Design review of an antibody Fv against a DUF1659 domain-containing protein

Target, a DUF1659 domain-containing protein from Negativicutes: MAVKKEALSTKLILKLQKGTNENGQPVYAQRSIGNINPAVSDDDFSAIGEGIGSLQTLPVDSVNRQDQAALVNEG

Starting Fv: VH: EVQLVESGGGLVQPGGSLRLSCAASGYIDKKTILNWVRQAPGKGLEWVGWIITDPPFPTYAADFKRRFTFSLDTSKSTAYLQMNSLRAEDTAVYYCAKTHRRTPGGGPRFDVWGQGTLVTVSS VL: DIQLTQSPSSLSASVGDRVTITCSASQDNGEGVNWYQQKPGKAPKVLIYFTDRLESGVPSRFSGSGSGTDFTLTISSLQPEDFATYYCQQIGITSITFGQGTKVEIK

Computed backbone of the complex, before any changes:
Amino acid sequence: MAVKKEALSTKLILKLQKGTNENGQPVYAQRSIGNINPAVSDDDFSAIGEGIGSLQTLPVDSVNRQDQAALVNEG
Amino acid sequence: EVQLVESGGGLVQPGGSLRLSCAASGYIDKKTILNWVRQAPGKGLEWVGWIITDPPFPTYAADFKRRFTFSLDTSKSTAYLQMNSLRAEDTAVYYCAKTHRRTPGGGPRFDVWGQGTLVTVSS
Amino acid sequence: DIQLTQSPSSLSASVGDRVTITCSASQDNGEGVNWYQQKPGKAPKVLIYFTDRLESGVPSRFSGSGSGTDFTLTISSLQPEDFATYYCQQIGITSITFGQGTKVEIK
Repeated sequence: MAVKKEALSTKLILKLQKGTNENGQPVYAQRSIGNINPAVSDDDFSAIGEGIGSLQTLPVDSVNRQDQAALVNEG
Repeated sequence: EVQLVESGGGLVQPGGSLRLSCAASGYIDKKTILNWVRQAPGKGLEWVGWIITDPPFPTYAADFKRRFTFSLDTSKSTAYLQMNSLRAEDTAVYYCAKTHRRTPGGGPRFDVWGQGTLVTVSS
Repeated sequence: DIQLTQSPSSLSASVGDRVTITCSASQDNGEGVNWYQQKPGKAPKVLIYFTDRLESGVPSRFSGSGSGTDFTLTISSLQPEDFATYYCQQIGITSITFGQGTKVEIK
């Protein structure tokens, strides 16, 4: 019996620097886009994130990929 | 300098389909973002959606995502808007517009627009 | 989604007048607004971006201001070529919104 990984969802998450607090520490916001094809390569995913980040004014701290999957038994 | 030219508009019956083109002339880099914006007669501007060009990645305004599909032919520097199940309320001039990307000295805005193409949905 | 409401919907003005148009966002998303001018039968043209920055080639009589949810376009001395419809716009990562427009007419 083998366990198979089945992709459920993929999100693109931008971590954006919103400013700094009274102590000079960065304050962040997140913006996300769901329902991305799980088969998208990390290179393409990064390019999509950079493109989307260019549509808004806050500095992009990072482009993040969040994948969710189920582990299922193939009997 | 980039110029955008829309085409493919015309008269179509309700329930019909049309494909609009937005042809870009001049140099377009891989980070170019193209938008579709429509304007019904005597009304304001309404954003339909955008597409990132490399890789092609469309985003639609909520009202359009079930009936409208964006695509891109990068070899021809042309974006397409496929419109299905057209209704009278889809009658509008359709523009394509390029997003100027964020730079250290400036923010995003639609800096280049085509002349528009008229879609009339009427019996 | 953010809604943008412009005021007034229309106005009549004479050459030389100072004209002020407002744009109110339904919520503050940390973005500024862009302003566009559209003449009949023509595509819109950007005048101001990120609230107060003048696009290259746009006359200095156009200026923008505001913060949070309230933004203003000002034309300091109206010229004959400024009779047009003006739209505010806000760009987000998942949606882009235009105000309903303000028509500036000759009186």

The starting design sits on a target helix running through Asp44, Ile48, Gly51, Ile52, Ser54 and Leu55. Heavy-chain CDR-H2 covers its largely nonpolar face, and side chains from both antibody chains gather around Leu55. CDR-H3 and the light chain meet the following loop at Gln56 and Thr57, while light-chain CDR-L3 reaches target strand residues Leu14, Arg31 and Ile33. Numbering is sequential along each chain and follows no antibody scheme.

Nothing here has been assayed: all structures and effects on binding are model predictions. Each mutant is made from, and compared with, the best design so far, called the reference.

Mutant 1. For heavy-chain p.Ile52Phe with light-chain p.Phe50Ser, predicted binding is about steady. In CDR-H2, Ile52 lies against target Ile48, Gly51 and Ile52; the phenylalanine keeps Ile48 and Gly51 but trades target Ile52 for Ala47. Glycine and alanine leave a shallow patch on the helix, which plausibly accommodates a ring. In CDR-L2, the small serine loses the contact Phe50 makes with target Thr57. The effects may be minor or may cancel, and the starting design remains the reference.

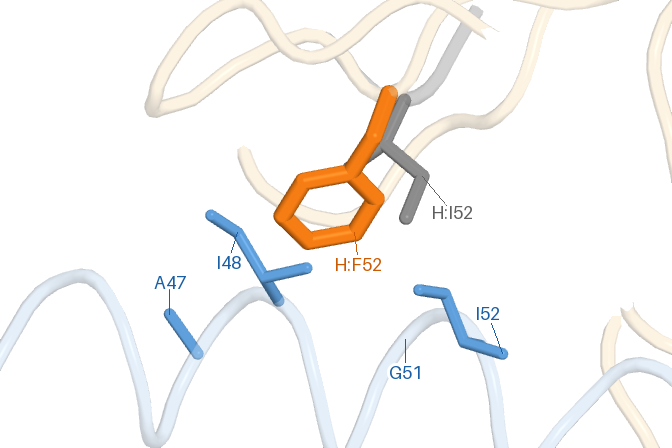
Heavy-chain p.Ile52Phe beside target Ala47, Ile48, Gly51 and Ile52, with the old side chain gray, the new one orange and the target blue. Each close-up shows one of several predicted models, with close polar atoms joined by dashes; the text goes by what most predictions agree on, which may be fewer bonds.

Mutant 2. If heavy-chain p.Trp50Ile and p.Phe57Glu were made, binding would be expected to weaken. In the reference, Trp50 covers target Ile52 and Leu55, and Phe57 covers Ile36, Ile48 and Ile52. The mutant cannot be placed reliably, so its contacts are unknown. Shrinking one aromatic residue and swapping the other for a charge probably suits this greasy surface poorly. Neither replacement is kept.

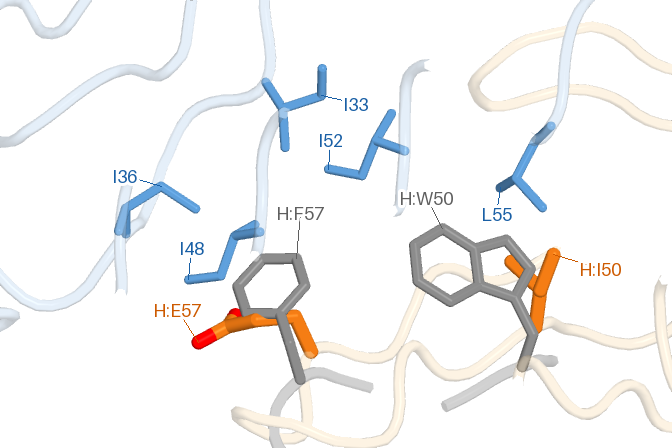
Heavy-chain p.Trp50Ile and p.Phe57Glu with target Ile33, Ile36, Ile48, Ile52 and Leu55.

Mutant 3. If you make heavy-chain p.Lys31Gln and p.Ile52Ala, predicted binding goes down. Lys31, in CDR-H1, has no lasting contact with the target, whereas heavy-chain Ile52 rests on the helix. The model gives no dependable arrangement for this mutant. Alanine may be too short to cover target Ile48 and Gly51, though the glutamine could also contribute. The reference is unchanged.

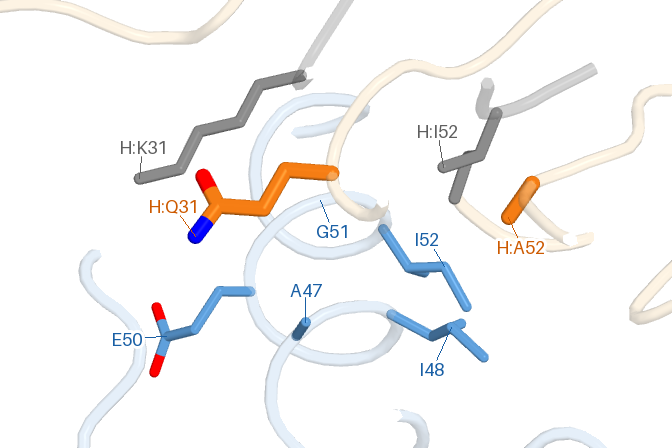
Heavy-chain p.Lys31Gln and p.Ile52Ala with target Ala47, Ile48, Glu50, Gly51 and Ile52.

Mutant 4. In the event of heavy-chain p.Arg101Gln and light-chain p.Asn29Ser, predicted affinity stays roughly put. In CDR-H3, glutamine leans on target Ser54 as arginine does, suggesting that this contact needs no positive charge. In CDR-L1, both asparagine and serine only graze target Arg31. The pair is not carried forward.

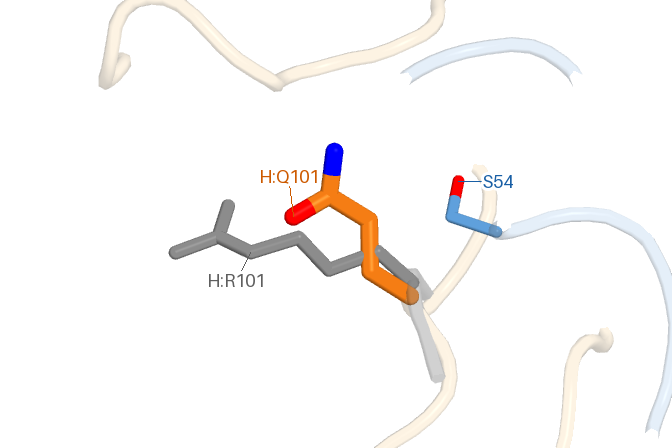
Heavy-chain p.Arg101Gln beside target Ser54.

Mutant 5. Should the Fv carry heavy-chain p.Pro55Arg, its affinity is predicted to fall. Pro55, in CDR-H2, sits against target Asp44 and Ile48. An arginine might seem a natural partner for the aspartate, but no trustworthy complex emerges to show such a pairing. Proline's compact ring and restricted backbone probably fit this spot better than a long, flexible, charged side chain. Pro55 stays.

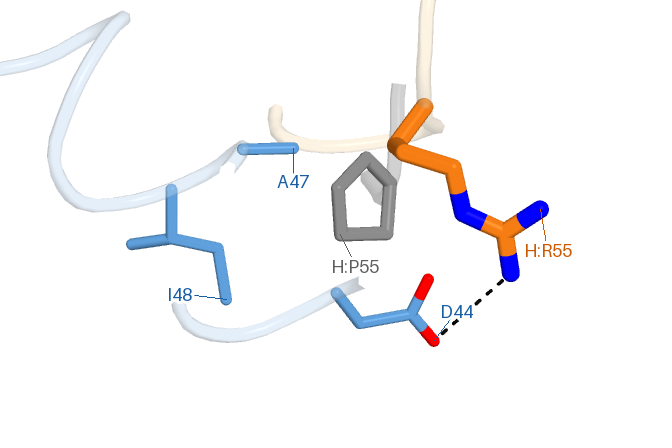
Heavy-chain p.Pro55Arg with target Asp44, Ala47 and Ile48.

Mutant 6. With light-chain p.Phe50Tyr, the Fv appears in the model to bind more tightly. The ring still rests on target Thr57, and the added hydroxyl plausibly suits this polar loop, although it forms no hydrogen bond to the target here. Elsewhere, heavy-chain Arg102 gains packing and a hydrogen bond to the backbone at target Leu58, while light-chain Ile91 loses Leu55. The benefit may therefore be indirect. This mutant becomes the reference.

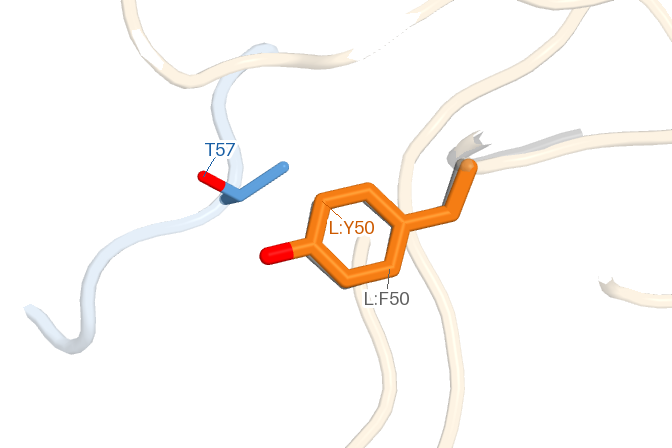
Light-chain p.Phe50Tyr beside target Thr57.

Mutant 7. For heavy-chain p.Ile52Leu with light-chain p.Tyr50Phe, computed binding is essentially level. Leucine shifts the contact along the helix, from target Gly51 and Ile52 to Ile48, and phenylalanine stays on Thr57. Heavy-chain Arg102 no longer packs against Leu58, nor Pro108 against Gln56. Since tyrosine alone is favored in mutant 6, leucine may be offsetting its removal, but the pair cannot establish that. The reference keeps heavy-chain Ile52 and light-chain Tyr50.

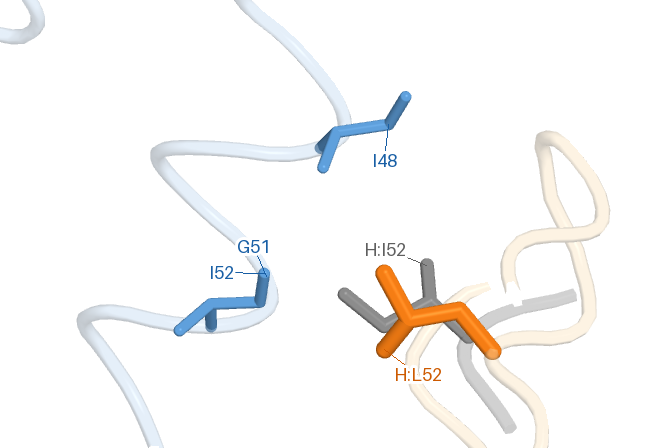
Heavy-chain p.Ile52Leu with target Ile48, Gly51 and Ile52.

Mutant 8. If heavy-chain p.Pro108Gly and light-chain p.Tyr50Phe were made, predicted binding would be severely compromised. In the reference, Pro108 of CDR-H3 meets target Leu55 and Gln56, and Tyr50 meets Thr57; the mutant has no reliable placement. Phenylalanine is tolerated in earlier designs, so suspicion falls on the glycine, which removes a nonpolar ring and could loosen the loop. Both replacements are dropped.

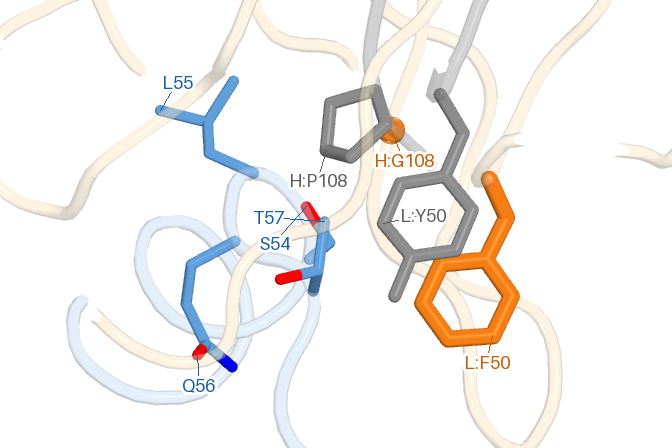
Heavy-chain p.Pro108Gly and light-chain p.Tyr50Phe with target Ser54, Leu55, Gln56 and Thr57.

Mutant 9. If you make heavy-chain p.Phe57Glu and light-chain p.Glu31Asn, modelled binding goes down sharply. Phe57 covers the target's isoleucine cluster, while Glu31 of CDR-L1 lies against Gln56 and Thr57 and hydrogen-bonds to both the backbone and side chain of Thr57. How the mutant would sit is unresolved. A carboxylate is an unlikely partner for isoleucines, and the shorter, neutral asparagine may not reproduce the bonds to Thr57. Either could be responsible, and neither is kept.

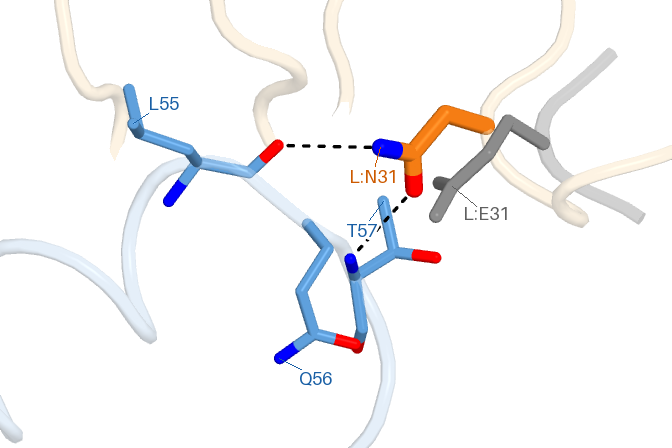
Light-chain p.Glu31Asn with target Leu55, Gln56 and Thr57.

Mutant 10. In the event of heavy-chain p.Ile52Leu and light-chain p.Gly30Trp, affinity is expected to increase. In CDR-L1, Gly30 only brushes target Thr57. Tryptophan reaches Lys18, Ala29 and Arg31 on the strands and Leu58 on the loop, and its backbone hydrogen-bonds to Thr57. A broad indole suits the long aliphatic stems of lysine and arginine. Leucine keeps target Gly51 and exchanges Ile52 for Ile48, while light-chain Glu31 loses its packing on Thr57. The newly covered surface is a plausible source of the gain, but tryptophan is not tested alone. Both replacements enter the reference.

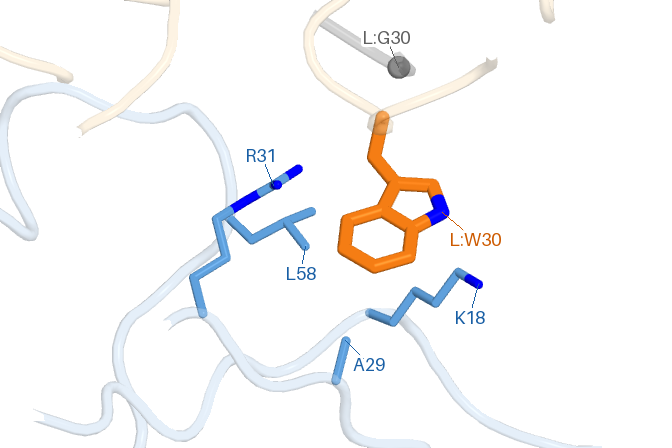
Light-chain p.Gly30Trp with target Lys18, Ala29, Arg31 and Leu58.

Mutant 11. Should the Fv carry heavy-chain p.Thr99Val and p.Arg102Thr, its predicted affinity will rise. Both lie in CDR-H3. Valine keeps threonine's shape and its contact with target Leu55, but offers a methyl in place of a hydroxyl, a reasonable match for leucine. Arg102 spans target Ser54 to Leu58; Thr102 retreats to Ser54, packing there and hydrogen-bonding to its backbone. Heavy-chain Pro55 gains Ala47, and light-chain Glu31 and Ile91 regain Thr57 and Leu55 respectively, while heavy-chain Phe57 loses Ile52 and Pro108 loses Gln56 and Thr57. These mixed shifts do not clearly explain the improvement. The pair joins the reference.

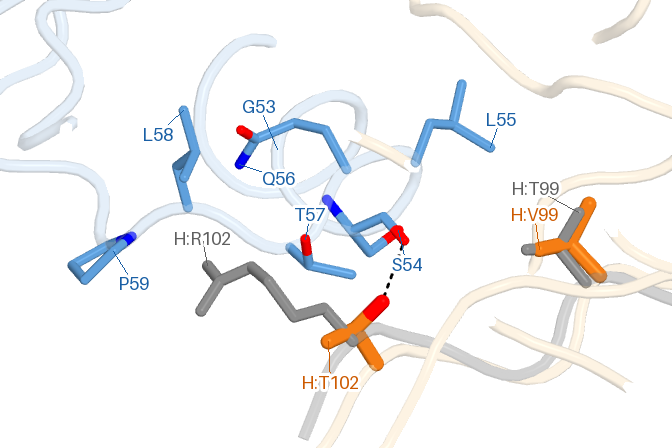
Heavy-chain p.Thr99Val and p.Arg102Thr with the target stretch from Gly53 to Pro59.

Mutant 12. With heavy-chain p.Pro104Glu and p.Gly107Pro, the Fv is predicted to bind more tightly. Position 104 of CDR-H3 has no persistent target contact as either residue. Pro107 settles against target Thr57, which the glycine only skims. Heavy-chain Thr102 adds a backbone-to-backbone hydrogen bond with Ser54 and packs against Thr57, and light-chain Tyr50 now hydrogen-bonds to Thr57, although light-chain Ile91 again loses Leu55. Moving the proline may brace the loop in a useful shape, but the two effects cannot be separated. This mutant is the new reference.

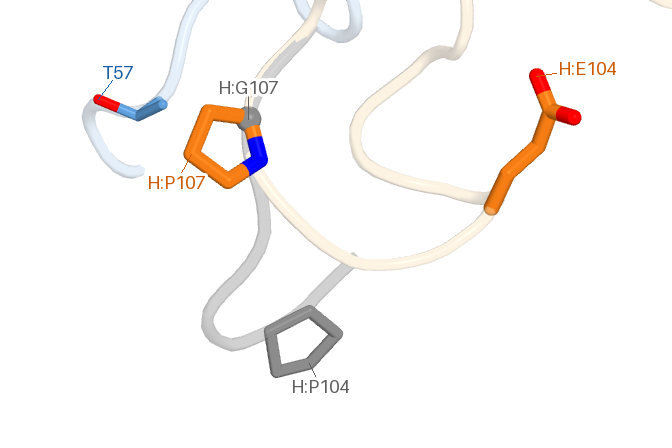
Heavy-chain p.Pro104Glu and p.Gly107Pro with target Thr57.

Mutant 13. For heavy-chain p.Pro108Leu with light-chain p.Thr94Ser, predicted binding is much lower. Leucine still touches target Leu55, yet heavy-chain Val99 loses that residue and Thr102 loses its hydrogen bonds to the Ser54 backbone. In CDR-L3, serine lacks threonine's methyl and all but leaves target Ile33, while light-chain Ile93 gains Gln56. Together with mutant 8, this suggests that Pro108 shapes CDR-H3 as well as supplying nonpolar surface, though the serine may share the cost. The reference stands.

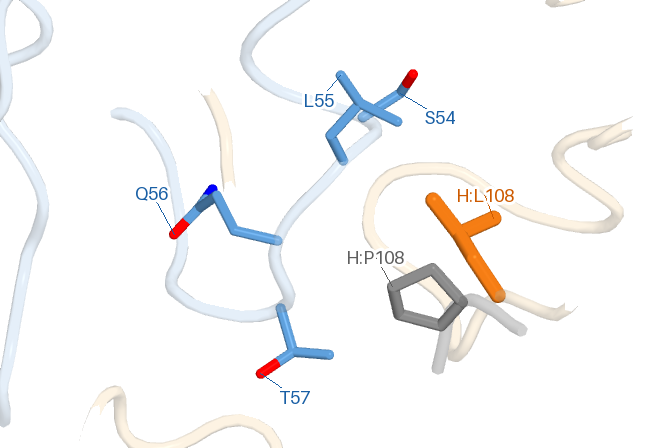
Heavy-chain p.Pro108Leu with target Ser54, Leu55, Gln56 and Thr57.

Mutant 14. If heavy-chain p.Leu52Pro and p.Arg101Asp were made, binding would be expected to suffer badly. In the reference, Leu52 rests on target Ile48, and Arg101 both packs against and hydrogen-bonds to Ser54. The mutant yields no credible complex. Proline could distort CDR-H2, and aspartate is shorter than either the arginine or the previously tolerated glutamine, besides being negative. Neither is adopted.

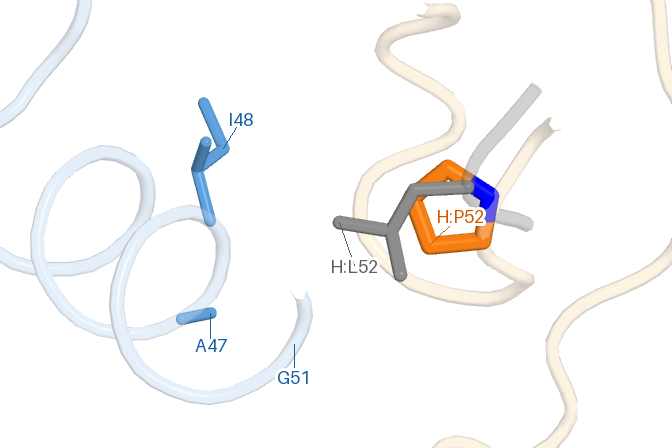
Heavy-chain p.Leu52Pro with target Ala47, Ile48 and Gly51.

Mutant 15. If you make heavy-chain p.Phe57Val and light-chain p.Tyr50Gln, computed binding drops. Valine holds target Ile48 but misses Ile36 and Ile52, suggesting that this position needs reach as well as hydrophobicity. Glutamine gives up tyrosine's hydrogen bond and nearly all its contact with Thr57. Heavy-chain Trp50 also loses target Ile52, and Pro55 loses Ala47. A new salt bridge from heavy-chain Lys31 to target Glu50 apparently fails to compensate. Both aromatic residues stay in the reference.

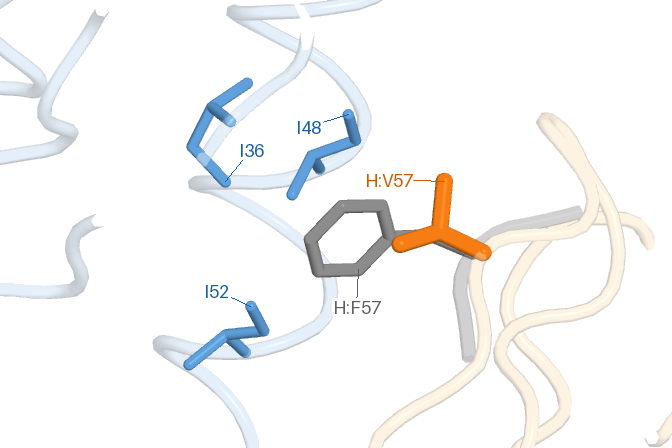
Heavy-chain p.Phe57Val with target Ile36, Ile48 and Ile52.

Mutant 16. In the event of heavy-chain p.Phe57Trp and p.Thr103Ala, predicted affinity changes little. Tryptophan keeps target Ile36 and Ile48 and reaches Val40 instead of Ile52, so a larger ring seems to fit. In CDR-H3, position 103 scarcely meets Ser54 before or after. Heavy-chain Leu52 picks up target Ile52 as Trp50 releases it, and Arg101 loses its hydrogen bond to Ser54. The pair is not kept.

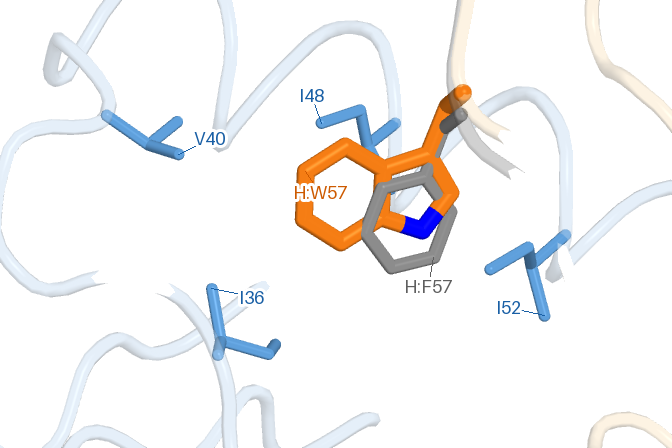
Heavy-chain p.Phe57Trp with target Ile36, Val40, Ile48 and Ile52.

Mutant 17. Should the Fv carry heavy-chain p.Leu52Tyr, its affinity is expected to hold about steady. Tyrosine retains target Ile48 and extends over Gly51, while heavy-chain Pro55 loses Ala47. As in mutant 1, the shallow helix face seems to accept a ring without rewarding it. Leu52 remains.

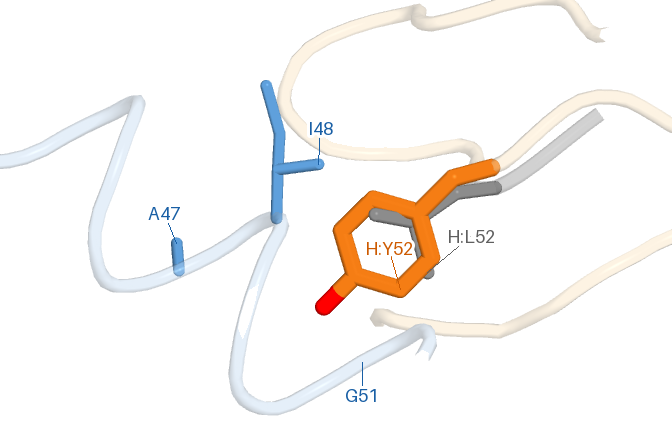
Heavy-chain p.Leu52Tyr with target Ala47, Ile48 and Gly51.

The best design overall is mutant 12. It carries heavy-chain p.Ile52Leu, p.Thr99Val, p.Arg102Thr, p.Pro104Glu and p.Gly107Pro, with light-chain p.Gly30Trp and p.Phe50Tyr. Its predicted binding is far better than that of the starting design, and its modelled interface is moderately confident.

Final Fv: VH: EVQLVESGGGLVQPGGSLRLSCAASGYIDKKTILNWVRQAPGKGLEWVGWILTDPPFPTYAADFKRRFTFSLDTSKSTAYLQMNSLRAEDTAVYYCAKVHRTTEGGPPRFDVWGQGTLVTVSS VL: DIQLTQSPSSLSASVGDRVTITCSASQDNWEGVNWYQQKPGKAPKVLIYYTDRLESGVPSRFSGSGSGTDFTLTISSLQPEDFATYYCQQIGITSITFGQGTKVEIK

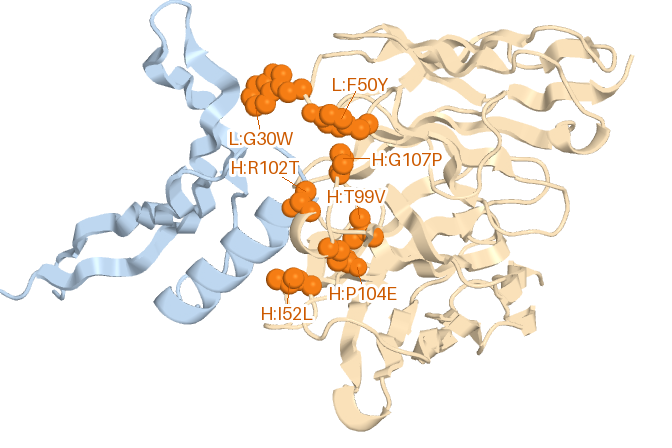
The whole final complex, with the target pale blue, the Fv pale orange and side chains that differ from the start as orange spheres.

Most replacements come in pairs, so the preferences at individual positions are largely inferred. On the target's nonpolar face, formed by Ile36, Ile48, Ile52 and Leu55, the predictions favor broad hydrophobic cover: tryptophan at heavy-chain 50, phenylalanine or tryptophan at 57, and a sizeable aliphatic or aromatic residue at 52. Compact heavy-chain Pro55 caps the patch, while heavy-chain Ile33, Val99 and Pro108 surround target Leu55.

From target Ser54 to Thr57, the predictions favor hydrogen bonds held by a well-shaped CDR-H3. The best design uses heavy-chain Arg101 and Thr102 against Ser54, with heavy-chain Pro107 and light-chain Glu31 and Tyr50 against Thr57. On the strands, it places light-chain Trp30 over target Lys18, Ala29 and Arg31, and the branched light-chain Ile93 and Thr94 against target Ile33.

The predictions disfavor arginine at heavy-chain 55. With less certainty about the individual cause, they also argue against shrinking heavy-chain Trp50, charged or small residues at heavy-chain 57, alanine or proline at 52, aspartate at 101, replacing Pro108, and shortening light-chain Glu31.